# Shaping a minibinder for a Bacillales cytosolic protein

The target is a cytosolic protein from Bacillales, or possibly one domain of it.

Target sequence: MKNNVSSLQRQNQIFQAEQSIEHAHQAINDALSHPQQQTIEHAKNSIEKAEHALSQAADFDNQDAVQLVREQFEQYKQSFKEVSDRS

Starting binder: SIKEEIDQIKEKAKKAKDNPELIPEVISQIKEVQKKINDDGLENDIEIPFLLFGALILLLSAVRLAEAKKEAASHQ

Backbone model:
Amino acid sequence: MKNNVSSLQRQNQIFQAEQSIEHAHQAINDALSHPQQQTIEHAKNSIEKAEHALSQAADFDNQDAVQLVREQFEQYKQSFKEVSDRS
Amino acid sequence: SIKEEIDQIKEKAKKAKDNPELIPEVISQIKEVQKKINDDGLENDIEIPFLLFGALILLLSAVRLAEAKKEAASHQ
């Protein structure tokens, strides 16, 4: 019984990461389309929330999928920061 | 092209939602594309990492569904 609750918590953590990444994706697209201080700040905040949600998610069976997404998202964050600083 | 490779990764990630055995292939293909991006110096081209972002969302969805399937199987 408790293992099912733990697995459901892990599934929920992955779902929250998925949602947070989707919101960051939309915020980044908005900032790229309308580069203003407000849209760029919103994208940065959405990225930080997604990064936090990813840090709480982990593959239970030692699949590297969540870790791969965390690493790719970190690189994406750096790429967006460089573009936003130059715009 | 890298954009076509990313589209193929997205299609495989969609299939992985029903076929969790495809998840390692999706991961491997993302790593290969990331290496090409780094080797070609494209990490400053926000368009390419942005397109890959969609594949990452699909990968997470497939991982979540695979976790649910493994839990159901281990209790049956």

Every complex described here is a computed model, and every binding outcome is a prediction rather than a measurement.

## The face of helix 3

Problem: What does E43H/L59I/R64L do? The binder's loop residue Glu43 makes a backbone hydrogen bond to target Ser79. On binder helix 3, Leu59 touches target Ala65, while Arg64 lies against target Gln11, Ile14 and Phe15 and forms a salt bridge with Glu18.

Solution: Computed binding drops sharply, so the starting sequence remains the working design. The variant cannot be placed reliably on the target. Losing the salt bridge is one possible cause.

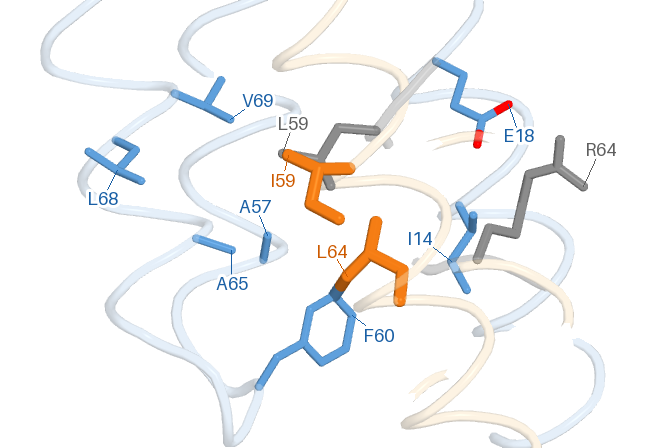
R64L and L59I near target Ile14, Glu18 and Ala65, with old side chains gray, new ones orange and target residues blue. In every panel, a dashed line is a polar contact in that particular model; the text follows the consensus of the predictions, so the two can differ.

Problem: How does L56Q/I57R/L60Y fare? Along helix 3, Leu56 meets target Val69 and Gln72, Ile57 meets target Ile21, Glu22 and His25, and Leu60 meets target Glu18 and Val69.

Solution: It is predicted to bind far worse and is dropped. No dependable binding arrangement emerges, perhaps because polar or bulky groups disrupt a hydrophobic stripe.

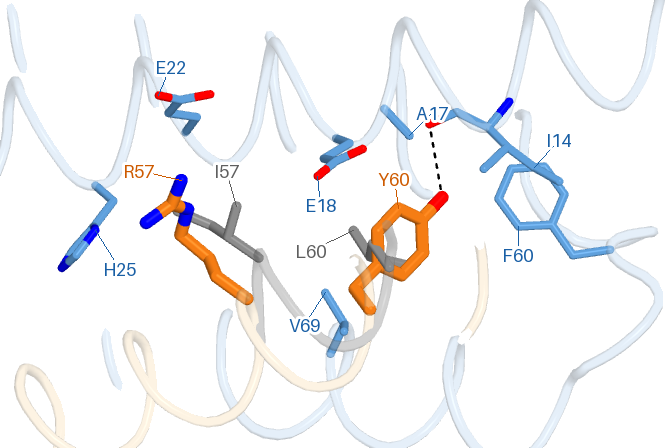
L60Y and I57R beside target Glu18, Glu22, His25 and Val69.

Problem: What about F53L alone? The binder's Phe53, on helix 3, sits among target Ile21, Ala24, His25, Phe73 and Tyr76.

Solution: Predicted affinity rises, and F53L enters the working design. Leucine keeps all those neighbors except Ala24. A smaller hydrophobic side chain may settle more easily between the target's helices.

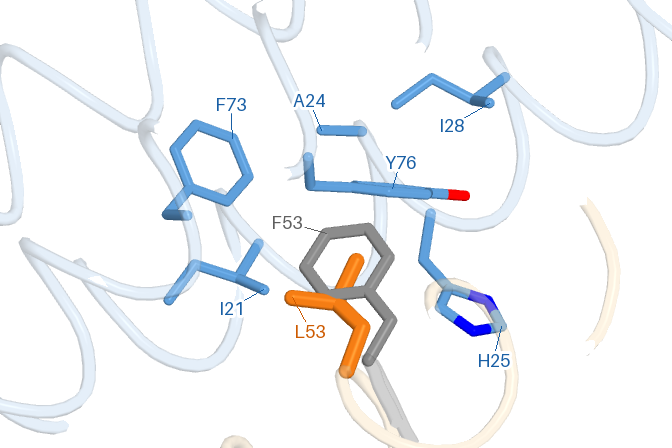
F53L among target Ile21, His25, Phe73 and Tyr76.

Problem: What follows from F50H/E67I/K70R, all on helix 3? Phe50 touches target His25, Asn29 and Tyr76. Glu67 bonds to target Ser7 and Arg10 and touches Gln11, while Lys70 pairs with target Asp61.

Solution: Computed binding goes up, and all three changes are kept. His50 hydrogen-bonds to target His25 and Tyr76, Ile67 rests against target Gln11 and Phe60, and Arg70 has no consistent partner in this model. Histidine plausibly suits its polar surroundings, though its contribution is not isolated.

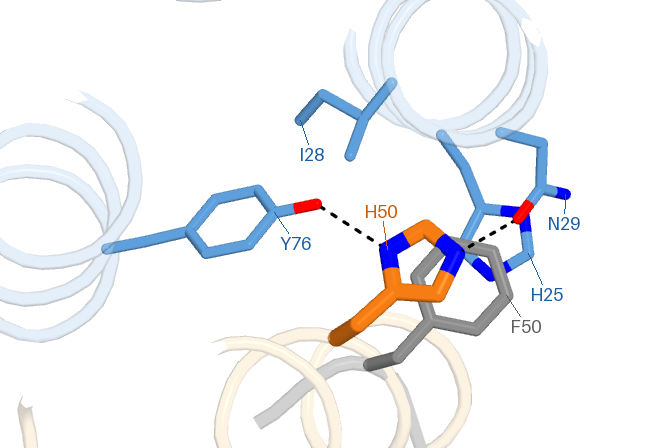
F50H beside target His25, Asn29 and Tyr76.

## Around target Gln72 and Gln75

Problem: What happens with Q34Y/N44Y? Gln34, on binder helix 2, hydrogen-bonds to target Gln72 and Gln75, and the loop's Asn44 grazes target Glu82 and Val83.

Solution: A large predicted loss rules this variant out. Tyr34 bonds to target Gln72 and touches Leu68 but loses Gln75, while Tyr44 finds no lasting contact. The loop's bond to target Ser79 also disappears, suggesting that the rings disturb this polar edge.

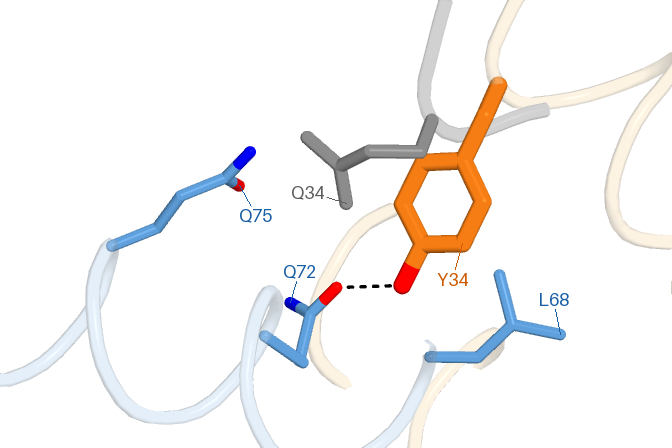
Q34Y near target Leu68, Gln72 and Gln75.

Problem: How does P49N/S61K compare? On helix 3, Pro49 leans on target Tyr76, and Ser61 only brushes target Glu18.

Solution: The variant is predicted to bind better and becomes the working design. Asn49 retains target Tyr76 and adds hydrogen bonds to Gln72 and Ser79. Lys61 lies along target Glu18 and forms a salt bridge with Glu22. Either set of polar partnerships could explain the gain.

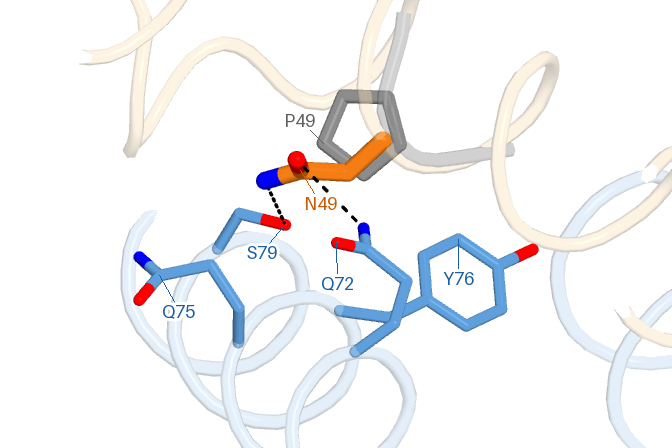
P49N with target Gln72, Tyr76 and Ser79.

## The central patch and its flanks

Problem: What comes of K31F/E43N/L60M? Lys31, on helix 2, pairs with target Asp64 and touches Leu68. Glu43 now makes its backbone bond to target Gln75, and Leu60 nestles among target Ile14, Ala17, Glu18 and Val69.

Solution: Predicted affinity falls, and the working design stands. Phe31 keeps only target Leu68, Asn43 scarcely reaches target Gln75, and Met60 trades target Ile14 for Ile21. The lost polar bonds may be responsible.

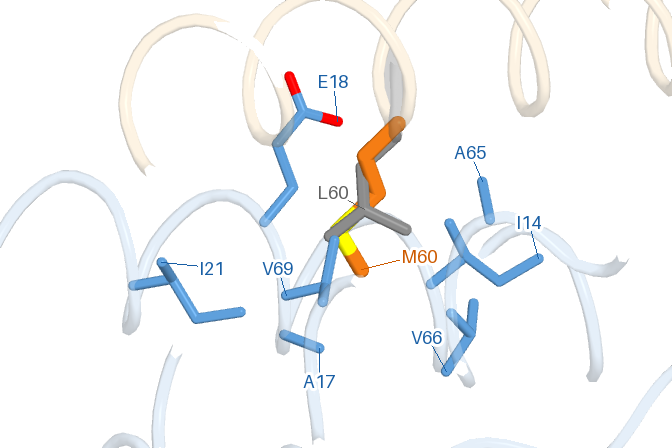
L60M among target Ile14, Ala17, Ile21 and Val69.

Problem: What does I30Q/V63M do? Ile30, on helix 2, contacts target Leu68, and Val63, on helix 3, contacts target Asn62.

Solution: Computed binding goes down, so neither change stays. Gln30 adds a hydrogen bond to target Gln72, and Met63 shifts to target Phe60 and Ala65. The binder's loop loses its bonds to target Gln75, which may outweigh these additions.

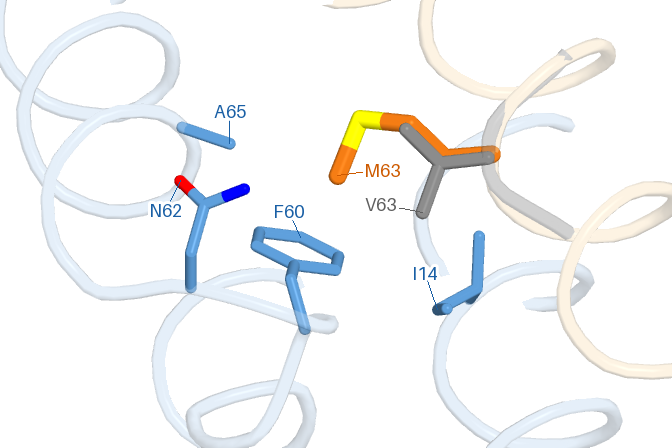
V63M near target Phe60, Asn62 and Ala65.

Problem: How does I57M fare alone? The binder's Ile57 lies against target Ile21, Glu22 and His25.

Solution: It is predicted to bind worse, and isoleucine stays. Met57 keeps target Ile21 and reaches Glu18 but gives up Glu22 and His25. A compact, branched side chain probably fits here better than a long, flexible one.

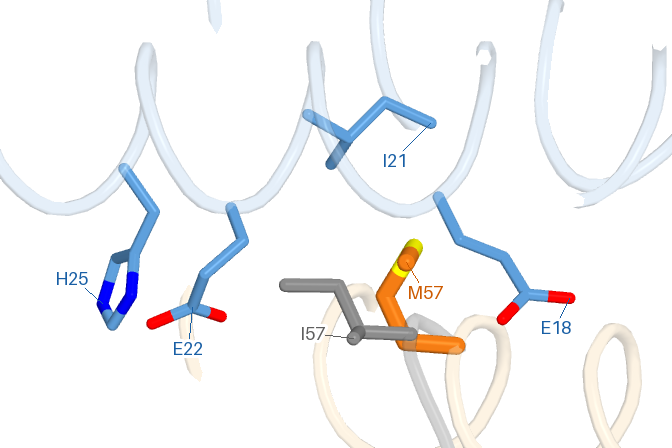
I57M beside target Glu18, Ile21, Glu22 and His25.

Problem: What about N49Y/G54Y/L60F on helix 3? Asn49 bonds to target Gln72 and Ser79, Gly54 skims target His25, and Leu60 occupies the patch around target Ala17 and Val69.

Solution: Predicted affinity falls steeply, and the variant is discarded. Tyr49 makes backbone bonds to target Gln72 and Tyr76 but loses Ser79, and Tyr54 hardly engages. Phe60 leaves target Val69 for target Ile21, Leu54 and Val66. The combined bulk may shift the binder, whose Ile27 loses target Ala65 and Leu68.

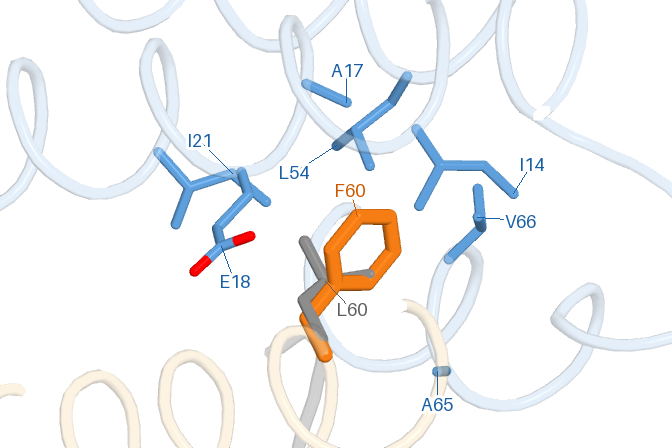
L60F among target Ile14, Ile21, Leu54 and Val66.

Problem: What does L60V do by itself? It shortens the binder side chain that spans target Ile14, Ala17, Glu18 and Val69.

Solution: The result is a predicted loss, so leucine remains. Valine touches only target Glu18 and Val69, and is apparently too short to cover the patch.

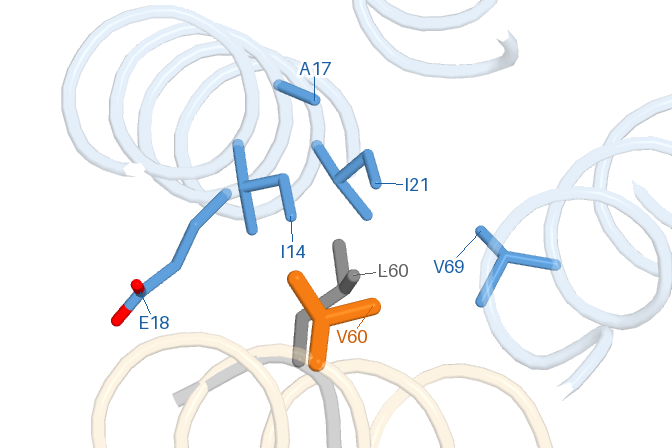
L60V near target Ile14, Ala17, Glu18 and Val69.

## The rim of the interface

Problem: What follows from L52D/A68S? On helix 3, Leu52 rests on target Gln72, and Ala68 just reaches target Gln11.

Solution: Computed binding goes far down, and both changes are dropped. Asp52 hydrogen-bonds to target Gln72 and Ser68 stays peripheral, while binder His50 loses its bond to target Tyr76. Partly burying a charge may cost more than the new bond repays.

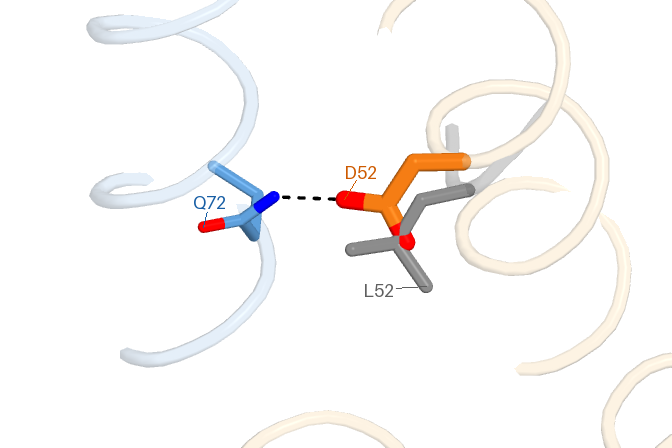
L52D beside target Gln72.

Problem: How does E43K/N49D/R70M compare? In the binder, Glu43 bonds through the backbone to target Gln75, and Asn49 bonds to target Gln72 and Ser79. Arg70 now pairs with target Asp61, close to the target's similarly charged Arg10.

Solution: This variant is predicted to bind worse and is set aside. Lys43 only grazes target Gln75, Asp49 keeps target Tyr76 and Ser79 but loses Gln72, and Met70 has no stable partner. The lost polar links probably outweigh any relief from repulsion.

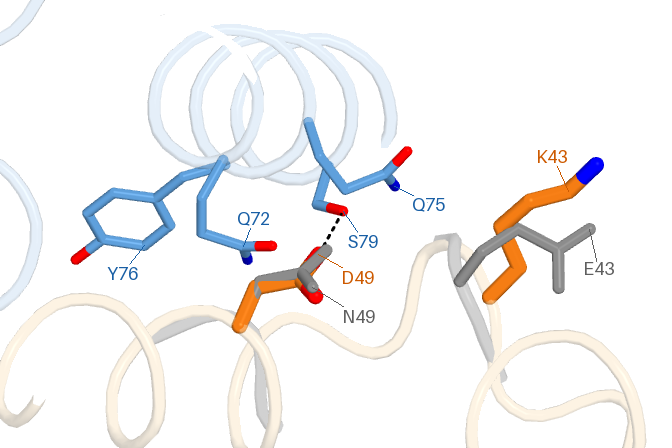
N49D and E43K near target Gln72, Gln75 and Ser79.

Problem: What happens with I30T/G54Q? Binder Ile30 touches target Leu68, and binder Gly54 makes glancing contact with target His25.

Solution: Predicted affinity is about the same, and the working design is retained. Thr30 still meets target Leu68, and Gln54 remains marginal, suggesting some tolerance at these positions.

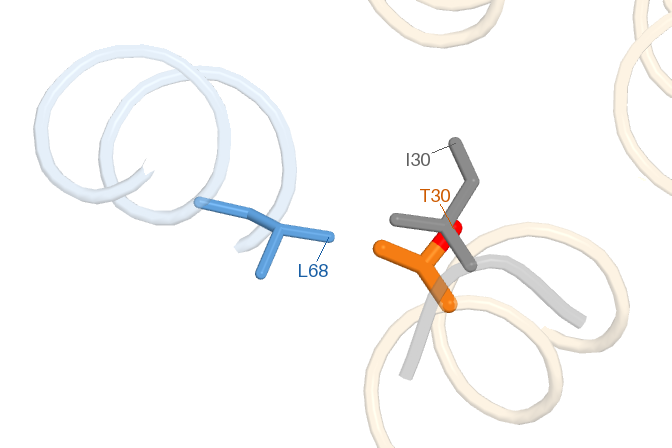
I30T against target Leu68.

## The C-terminal stretch of helix 3

Problem: What does E71D do? The binder's Glu71 touches and hydrogen-bonds to target Ser7.

Solution: Computed binding is essentially unchanged, and glutamate stays. Asp71 bonds to target Ser7 and Gln11, so either acid seems to serve.

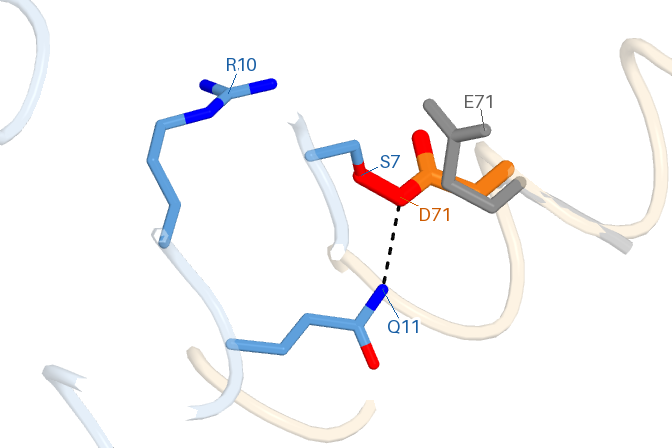
E71D near target Ser7, Arg10 and Gln11.

Problem: How does I67K fare? The binder's Ile67 sits against target Gln11.

Solution: The predicted loss is large, and isoleucine is kept. Lys67 touches target Phe60 instead of Gln11, and binder Leu60 loses target Ala17. A positive charge near target Arg10 may be unfavorable, though the contacts alone do not explain so large a drop.

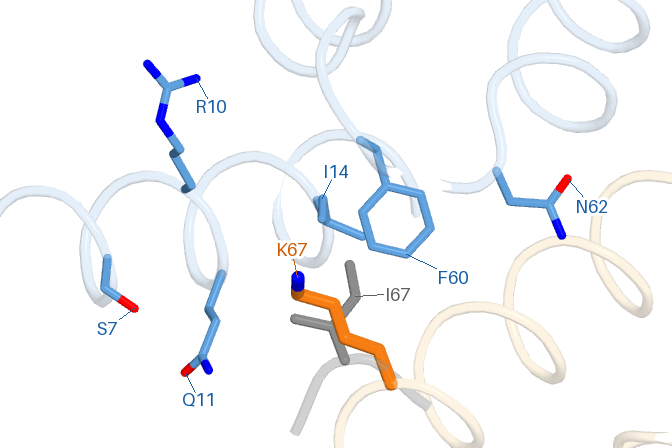
I67K among target Arg10, Gln11 and Phe60.

## What this target wants

The best design carries P49N/F50H/F53L/S61K/E67I/K70R and is predicted to bind far better than the start.

Final binder: SIKEEIDQIKEKAKKAKDNPELIPEVISQIKEVQKKINDDGLENDIEINHLLLGALILLLKAVRLAIAKREAASHQ

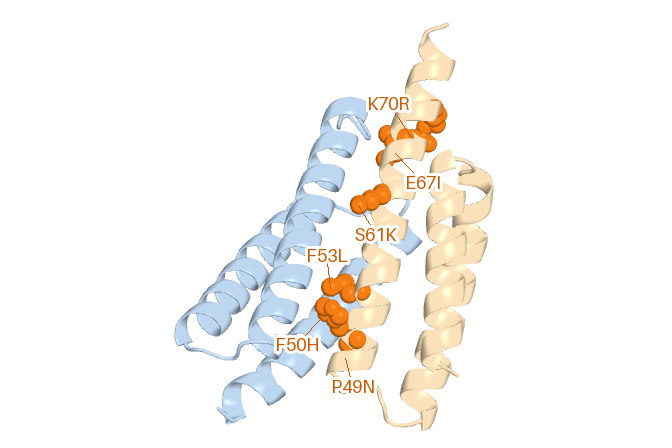
The final complex, with the target pale blue, the binder pale orange and side chains that differ from the start as orange spheres.

The predictions favor a hydrophobic stripe on binder helix 3, made of Ile46, Leu53, Leu56, Ile57 and Leu60, with Ile27 and Ile30 of helix 2 covering target Leu68. Single changes give the clearest preferences: leucine over phenylalanine at 53, isoleucine over methionine at 57, leucine over valine at 60, and isoleucine over lysine at 67.

Around that stripe, the models favor matched polar groups, although this evidence comes from combined changes. Binder Gln34, Asn49 and His50 supply hydrogen bonds to the target's His25, Gln72, Tyr76 and Ser79. Binder Lys31, Lys61, Arg64 and Arg70 pair with target Asp64, Glu22, Glu18 and Asp61, respectively.

The predictions argue against adding aromatic bulk, placing charges at binder positions 52 or 57, or removing those salt bridges. An extra hydrogen bond does not ensure a predicted gain when existing contacts are lost along with it.